Shaping a minibinder against an N-acetyltransferase

Our target is an N-acetyltransferase, or possibly one domain of it. The site we are looking at is made mostly of strands and loops, and the binder is a 77-residue miniprotein with three helices. Every structure and every change in binding here is computed, not measured in the lab.

Here is the target: MSENTETKKYFTLSNSNDGQTTSRTDLDLIKRKDATVWVMNHIFLNPDEHDPHEISLLMKQVLAYVQESGKKVWPLDPIAIKYFEKHPELNDIWYHHPFTK

And here is the starting binder: NNMDKELEKALRKKAKEIVNALLNGKKKYTTGQIVMKLISVFTKMAVKALREDDERAVEVFEKTLGKVIEEVIKELQ

The predicted pose of the binder on its target:
């Protein structure tokens, strides 16, 4: 059973018609040298049942929480990274690793 | 450097083990389900590396996962 704490937050979307989970993700609060940030873990998409816009629906809830917290977020899942890349308005809260090429 | 290459090699080995276990198991998984499982495992490892302040390992995880996903999709389709 998944429980929210000060350092762990779960997000789950479900189909209103049958109650099946359509997507889910979770955040871990991680203390770094330069900041305390949310790390966005794996995004689960139900392969049998999810909305064509499911990622945007899930992200709306996640990002509202992150914005209210006043902290940045580090997406690790390629799905989340691609979403952030397509939405430059998120650059202000996108925690970037200081290493560069 | 040698540590990055060693880590990438270990991650690829782990990914191959996961894929083989899912393909040879009793339950039949789609390519998308296999990819989601790989992402889940690798992100858990990345969080552990971040807690140990190993930022280089996180970069290796992200790069390796992307390559492995491409290889799995090509192999199974």
């Amino acid at each position: 059973m998944s429980e929210n704490t000060e350092t762990k937050k779960y997000f789950t979307l479900s189909n209103s018609n049958d109650g099946q989970t359509t997507s889910r993700t979770d955040l871990d609060l991680i203390k770094r040298k330069d900041a305390t940030v949310w790390v966005m873990n794996h995004i689960f998409l139900n392969p049998d049942e999810h909305d064509p816009h499911e990622i945007s629906l899930l992200m709306k809830q996640v990002l509202a929480y992150v914005q209210e917290s006043g902290k940045k977020v580090w997406p690790l899942d390629p799905i989340a990274i691609k979403y952030f890349e397509k939405h430059p308005e998120l650059n202000d809260i996108w925690y970037h690793h200081p290493f560069t090429k | 450097n040698n540590m990055d290459k060693e880590l990438e090699k270990a991650l690829r080995k782990k990914a191959k083990e996961i894929v083989n276990a899912l393909l040879n198991g009793k339950k039949k998984y789609t390519t998308g389900q296999i990819v989601m499982k790989l992402i889940s495992v690798f992100t858990k490892m990345a969080v552990k590396a971040l807690r140990e302040d190993d930022e280089r390992a996180v970069e290796v995880f992200e790069k390796t996962l992307g390559k492995v996903i491409e290889e799995v999709i090509k192999e199974l389709q």

We build each candidate on the best design so far, the reference, and compare the two. We begin with the starting binder, which cannot be placed on the target with any confidence.

Following E6K, the binder is predicted to bind about as tightly as the reference. The mutation reverses a charge on helix 1, and the placement remains uncertain.

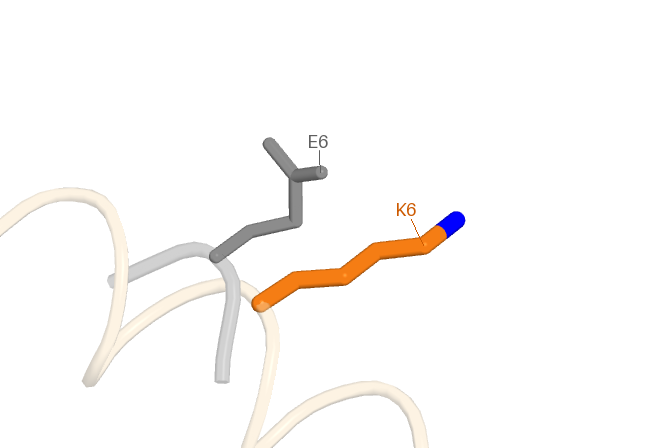
E6K, with no target residue near enough to draw; in close-ups, old side chains are gray, new ones orange and target residues blue. Here and below, any dashes link polar atoms that lie close in one sampled model; the discussion ignores those that don't recur across predictions.

The predicted effect of M36W+S40Q+E62L on binding is negative. Helix 2 gains bulk and helix 3 loses a charge, but neither design docks reliably, so contacts cannot tell us why.

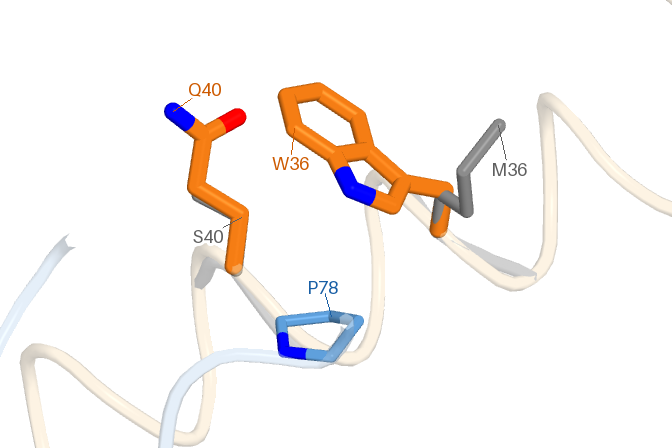
M36W+S40Q with target Pro78, the old binder laid onto the new pose.

For Q33E+I39T, modelled binding holds about level. Helix 2 becomes more polar, and the binder still has no dependable position.

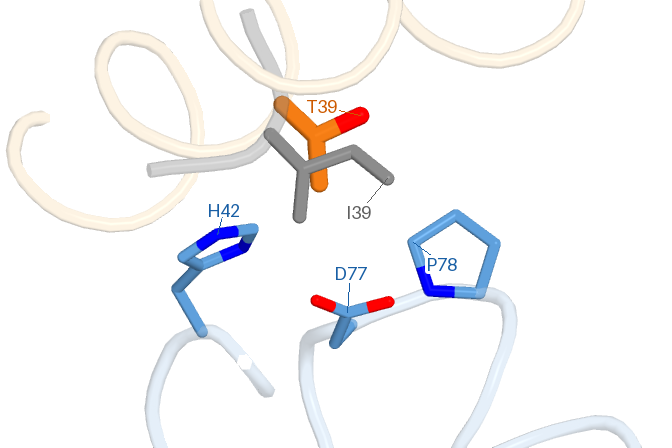
I39T with target His42, Asp77 and Pro78.

In simulations of the complex, the S40D candidate is predicted to bind far more favorably than the reference. The binder now docks convincingly, with its new Asp40, on helix 2, forming a salt bridge to target Arg24. Serine has no charge to offer that arginine, so the pairing plausibly anchors the helix. This becomes our reference.

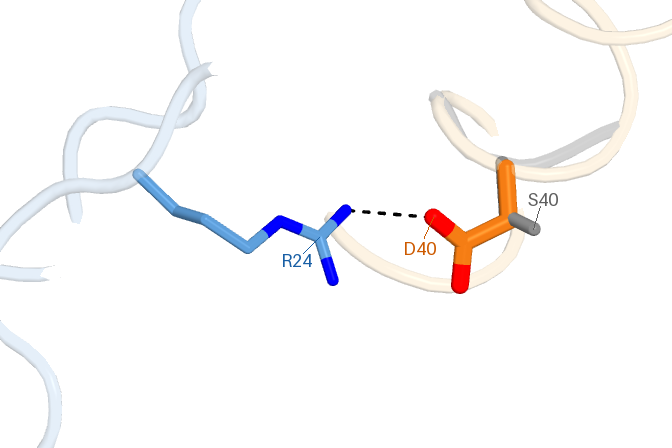
S40D with target Arg24, the old binder laid onto the new pose.

With M3K+K37E, we expect binding about as tight as before. Neither position keeps up a contact with the target in either design, which may be why the changes in charge are tolerated. The reference stays.

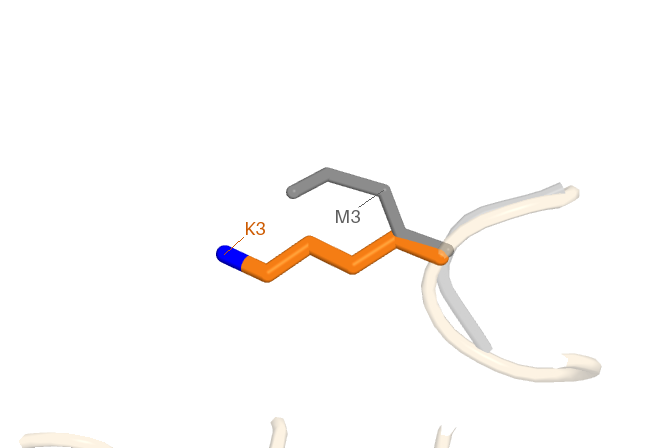
M3K, with no target residue near enough to draw.

The computed effect of T31R+I39Y+G66Y is strongly negative. In the reference, binder Thr31 rests on target Pro47, binder Ile39 lies against target His42 and Phe44, and binder Gly66 grazes that histidine. With all three enlarged, reliable docking is lost. Crowding is a likely cause, though we cannot single out one mutation.

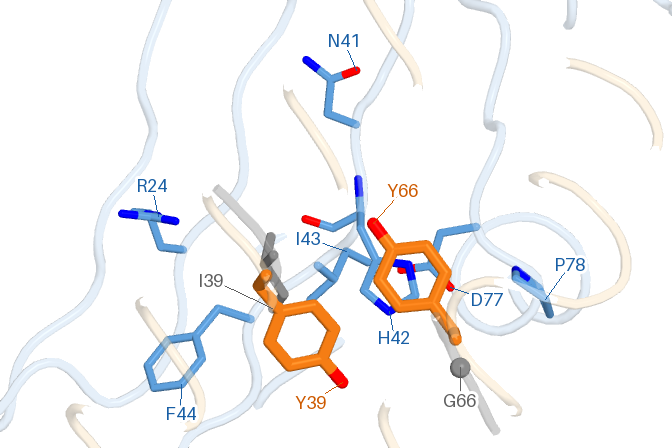
I39Y+G66Y laid onto the reference pose, with target residues including His42, Phe44 and Asp77.

Turning to D53E+L65Y+I69A, predicted binding worsens sharply. In the reference, Asp53 in a binder loop forms a salt bridge with target Arg32, while binder Leu65 leans on target His42 and binder Ile69 just reaches it. The candidate has no convincing placement. The longer acid, the reshaped surface of helix 3, or both could be responsible.

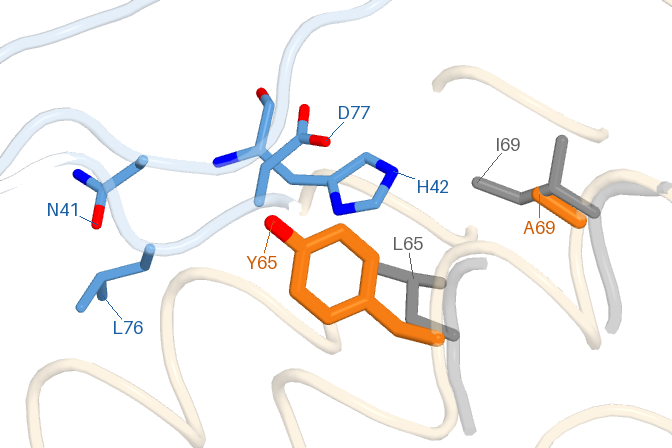
L65Y+I69A laid onto the reference pose, with target Asn41, His42, Leu76 and Asp77.

In the modelled complex, M36E binds far less favorably than the reference. Binder Met36 lies across target Thr21, Arg24 and Phe44, whereas glutamate meets target His42 and Phe44 in a shifted pose. New contacts appear elsewhere, but binder Val35 and Ile39 both leave that phenylalanine, and binder Gly32 loses its backbone hydrogen bond to target Asp48. This patch seems to prefer a flexible, nonpolar side chain to a charge.

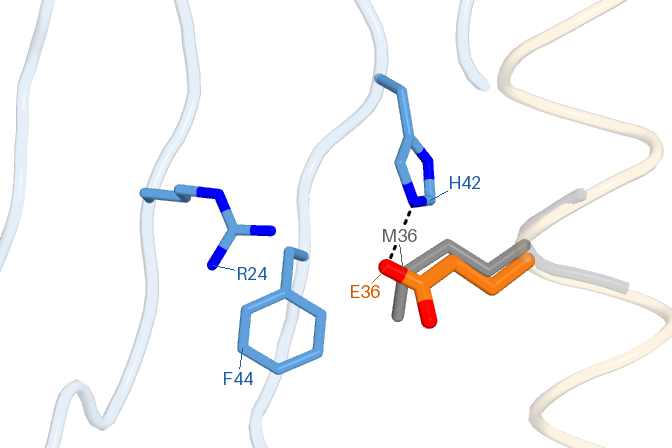
M36E with target Arg24, His42 and Phe44, the old binder laid onto the new pose.

Following V35I+K44P, the binder is predicted to bind more tightly. Binder Val35 touches target Phe44, and isoleucine, one carbon larger, also reaches target Pro47. Binder position 44 makes no lasting contact either way, though proline could bend helix 2. Binder Glu55 also switches its hydrogen bond from target His97 to His96, and the bond from binder Gly32 is lost. We carry both mutations forward without being able to divide the credit.

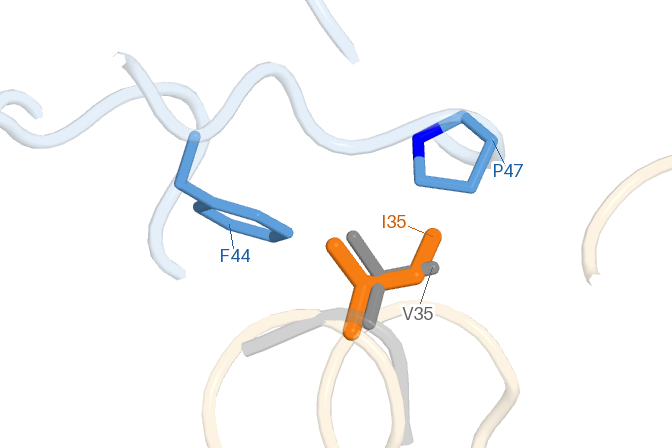
V35I with target Phe44 and Pro47.

The effect of K37E+V58G+V68I on predicted binding is strongly negative, and the docking becomes uncertain. Of the three original residues, only Val58 steadily touches the target, at Leu76. Glycine removes that nonpolar side chain and may loosen helix 3, making it the main suspect, though it is not tested alone.

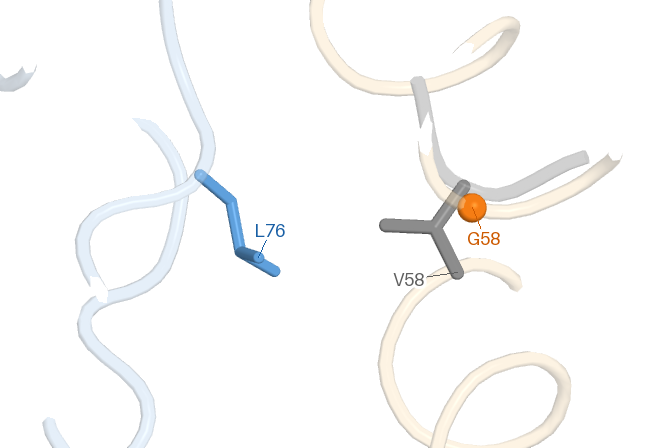
V58G laid onto the reference pose, with target Leu76.

For E6K+L50V+F61I, computed binding improves. Binder Leu50 sits against target Ile30, Val39 and Trp74. The shorter valine trades target Val39 for Leu76, and a backbone hydrogen bond to target Arg32 appears, perhaps because the helix can settle closer. Binder positions 6 and 61 have no steady target contact but could act indirectly. All three mutations enter the reference.

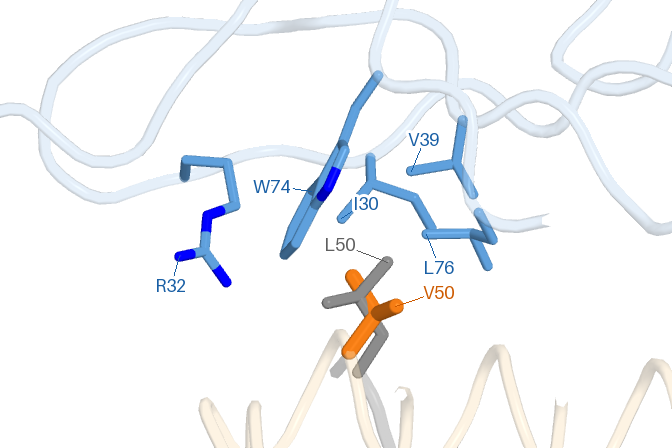
L50V with target Ile30, Arg32, Val39, Trp74 and Leu76.

In simulations, L65N+Q77Y is predicted to bind less favorably than the reference. Binder position 65 still touches target His42, and the new Tyr77 keeps glutamine's hydrogen bond to target Asp48 while adding contact with target Pro47. These contacts do not explain the decline, although polar asparagine may cover the histidine ring less well than leucine.

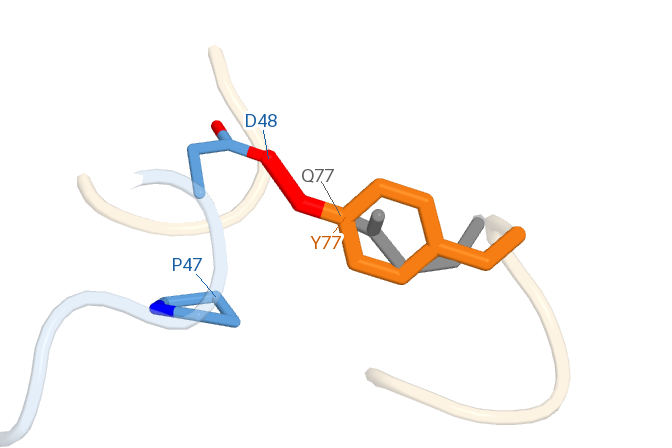
Q77Y with target Pro47 and Asp48.

After V47G+L65F, we expect much weaker binding. Binder Val47 lightly brushes target Asp28, Ile30 and Asn41, and glycine gives that up. The new Phe65 meets target His42, as leucine does. A couple of contacts are even gained elsewhere, so the cause may be a less stable helix 2 or an awkwardly fitting ring.

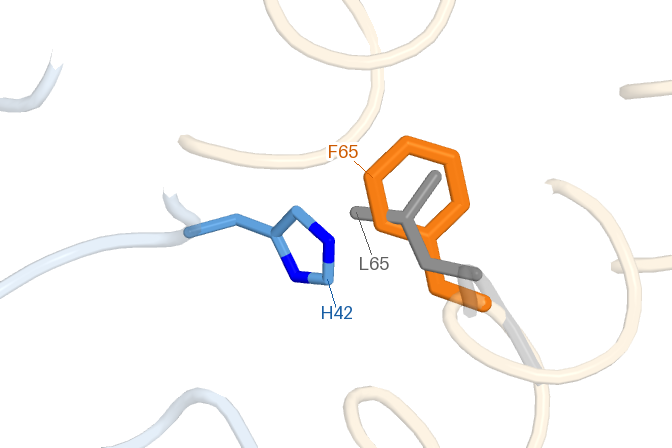
L65F with target His42.

The modelled effect of I35F+R51M is negative. Binder position 35 keeps target Phe44 and Pro47 as partners, and position 51 keeps target Ile30. Added bulk or the lost positive charge might matter, but the contacts leave that open.

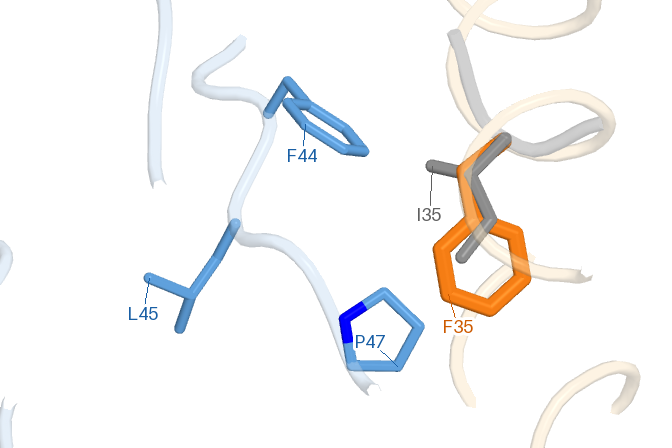
I35F with target Phe44, Leu45 and Pro47.

When we come to V50Y, predicted binding worsens. Tyrosine keeps valine's contacts and also presses against target Arg32 and Val39. Elsewhere, binder Glu55 gains target Phe99, but binder Val58 loses target Leu76. The large ring may prop helix 3 away, so touching more residues need not mean a better fit.

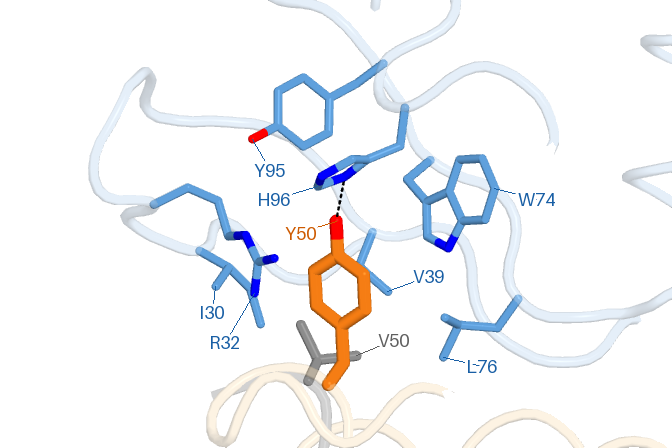
V50Y with target residues including Ile30, Arg32, Val39, Trp74 and Leu76.

In the simulated complex, D40E+T43L is expected to bind far less favorably than the reference. The salt bridge to target Arg24 disappears, leaving the new Glu40 skimming target His42. Binder Thr43 touches target Asn41, while leucine spreads onto target His42, Leu76 and Asp77 too. The binder shifts, making some new contacts but losing those of its Thr31 and Ile35 around target Phe44 and Pro47. Either larger side chain could be pushing it out of register.

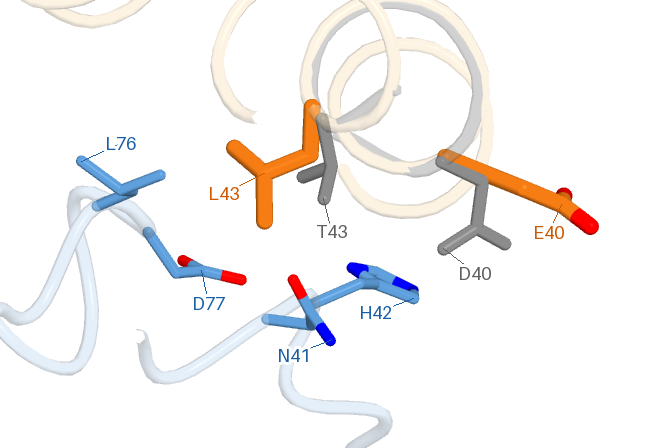
D40E+T43L with target Asn41, His42, Leu76 and Asp77, the old binder laid onto the new pose.

Following D40N, the binder is predicted to bind about as tightly as the reference. Asparagine has nearly the shape of aspartate and replaces the salt bridge with a hydrogen bond to target Arg24. In this design, then, a short polar partner appears sufficient even without a charge. The reference keeps Asp40.

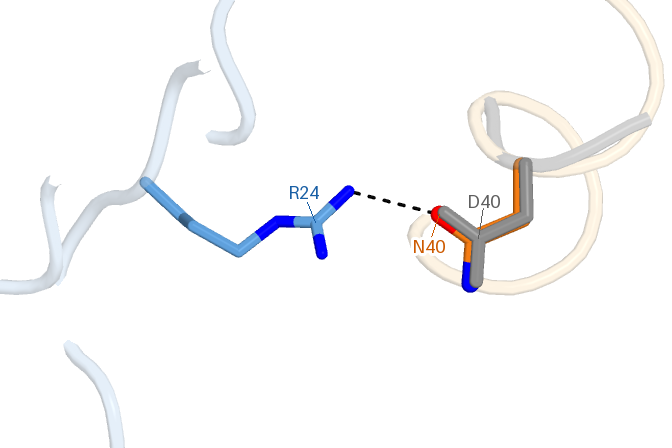
D40N with target Arg24.

The computed effect of E62M on binding is negative. Binder Glu62 lies against target His42 and Leu76 and hydrogen bonds to the histidine, though it sits near the like charge of target Asp77. Methionine touches all three and removes that repulsion, but loses the hydrogen bond. That bond seems to be worth more, even with contacts gained elsewhere.

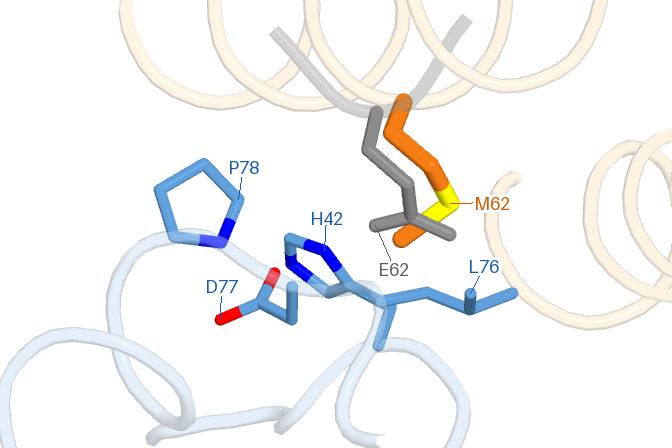
E62M with target His42, Leu76, Asp77 and Pro78.

For I35V, modelled binding holds about level. Valine keeps target Phe44 and loses Pro47, while binder Gly32 regains its backbone hydrogen bond to target Asp48, which may compensate. This suggests that K44P contributes to the earlier gain from V35I+K44P, although the surrounding sequence now differs. The reference keeps Ile35.

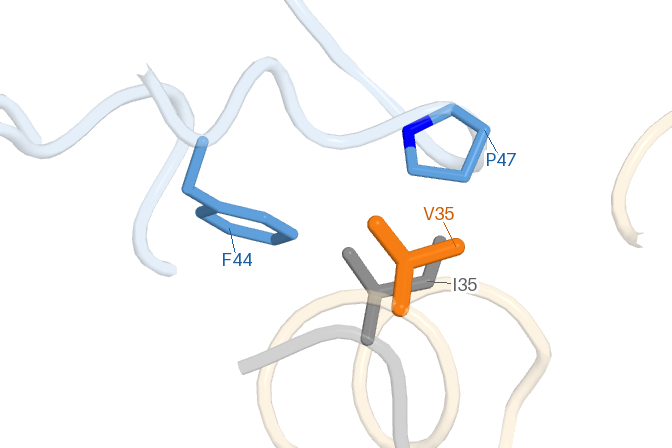
I35V with target Phe44 and Pro47.

Our best design therefore carries E6K+V35I+S40D+K44P+L50V+F61I. Its interface is confidently modelled, and it is predicted to bind far better than the starting binder.

Here is its sequence: NNMDKKLEKALRKKAKEIVNALLNGKKKYTTGQIIMKLIDVFTPMAVKAVREDDERAVEVIEKTLGKVIEEVIKELQ

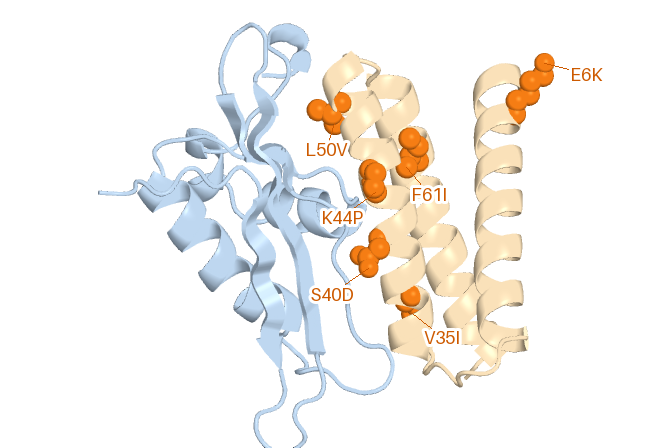
The final complex, with the target pale blue, the binder pale orange and side chains that differ from the start as orange spheres.

So what does this target want? The predictions favor an interface carried by helices 2 and 3, with well-placed polar partners. Binder position 40 is best served by a short side chain that pairs with target Arg24, either aspartate or, in the final design, asparagine. At binder position 62, glutamate supplies a hydrogen bond to target His42. Binder Asp53 and Gln77 add links to target Arg32 and Asp48, though neither is tested alone.

Around these, the predictions favor nonpolar side chains of moderate size. Binder Met36, Ile39 and isoleucine or valine at 35 cover target Phe44. Binder Val50 fits against target Ile30, Trp74 and Leu76, binder Val58 shares that leucine, and binder Leu65 meets target His42. Single mutations argue against glutamate at binder position 36, tyrosine at 50 and methionine at 62. Combined mutations warn, less conclusively, against aromatic rings at 35, 39, 65 and 66, larger side chains at 40 and 43, and glycine in place of the helical valines at 47 and 58.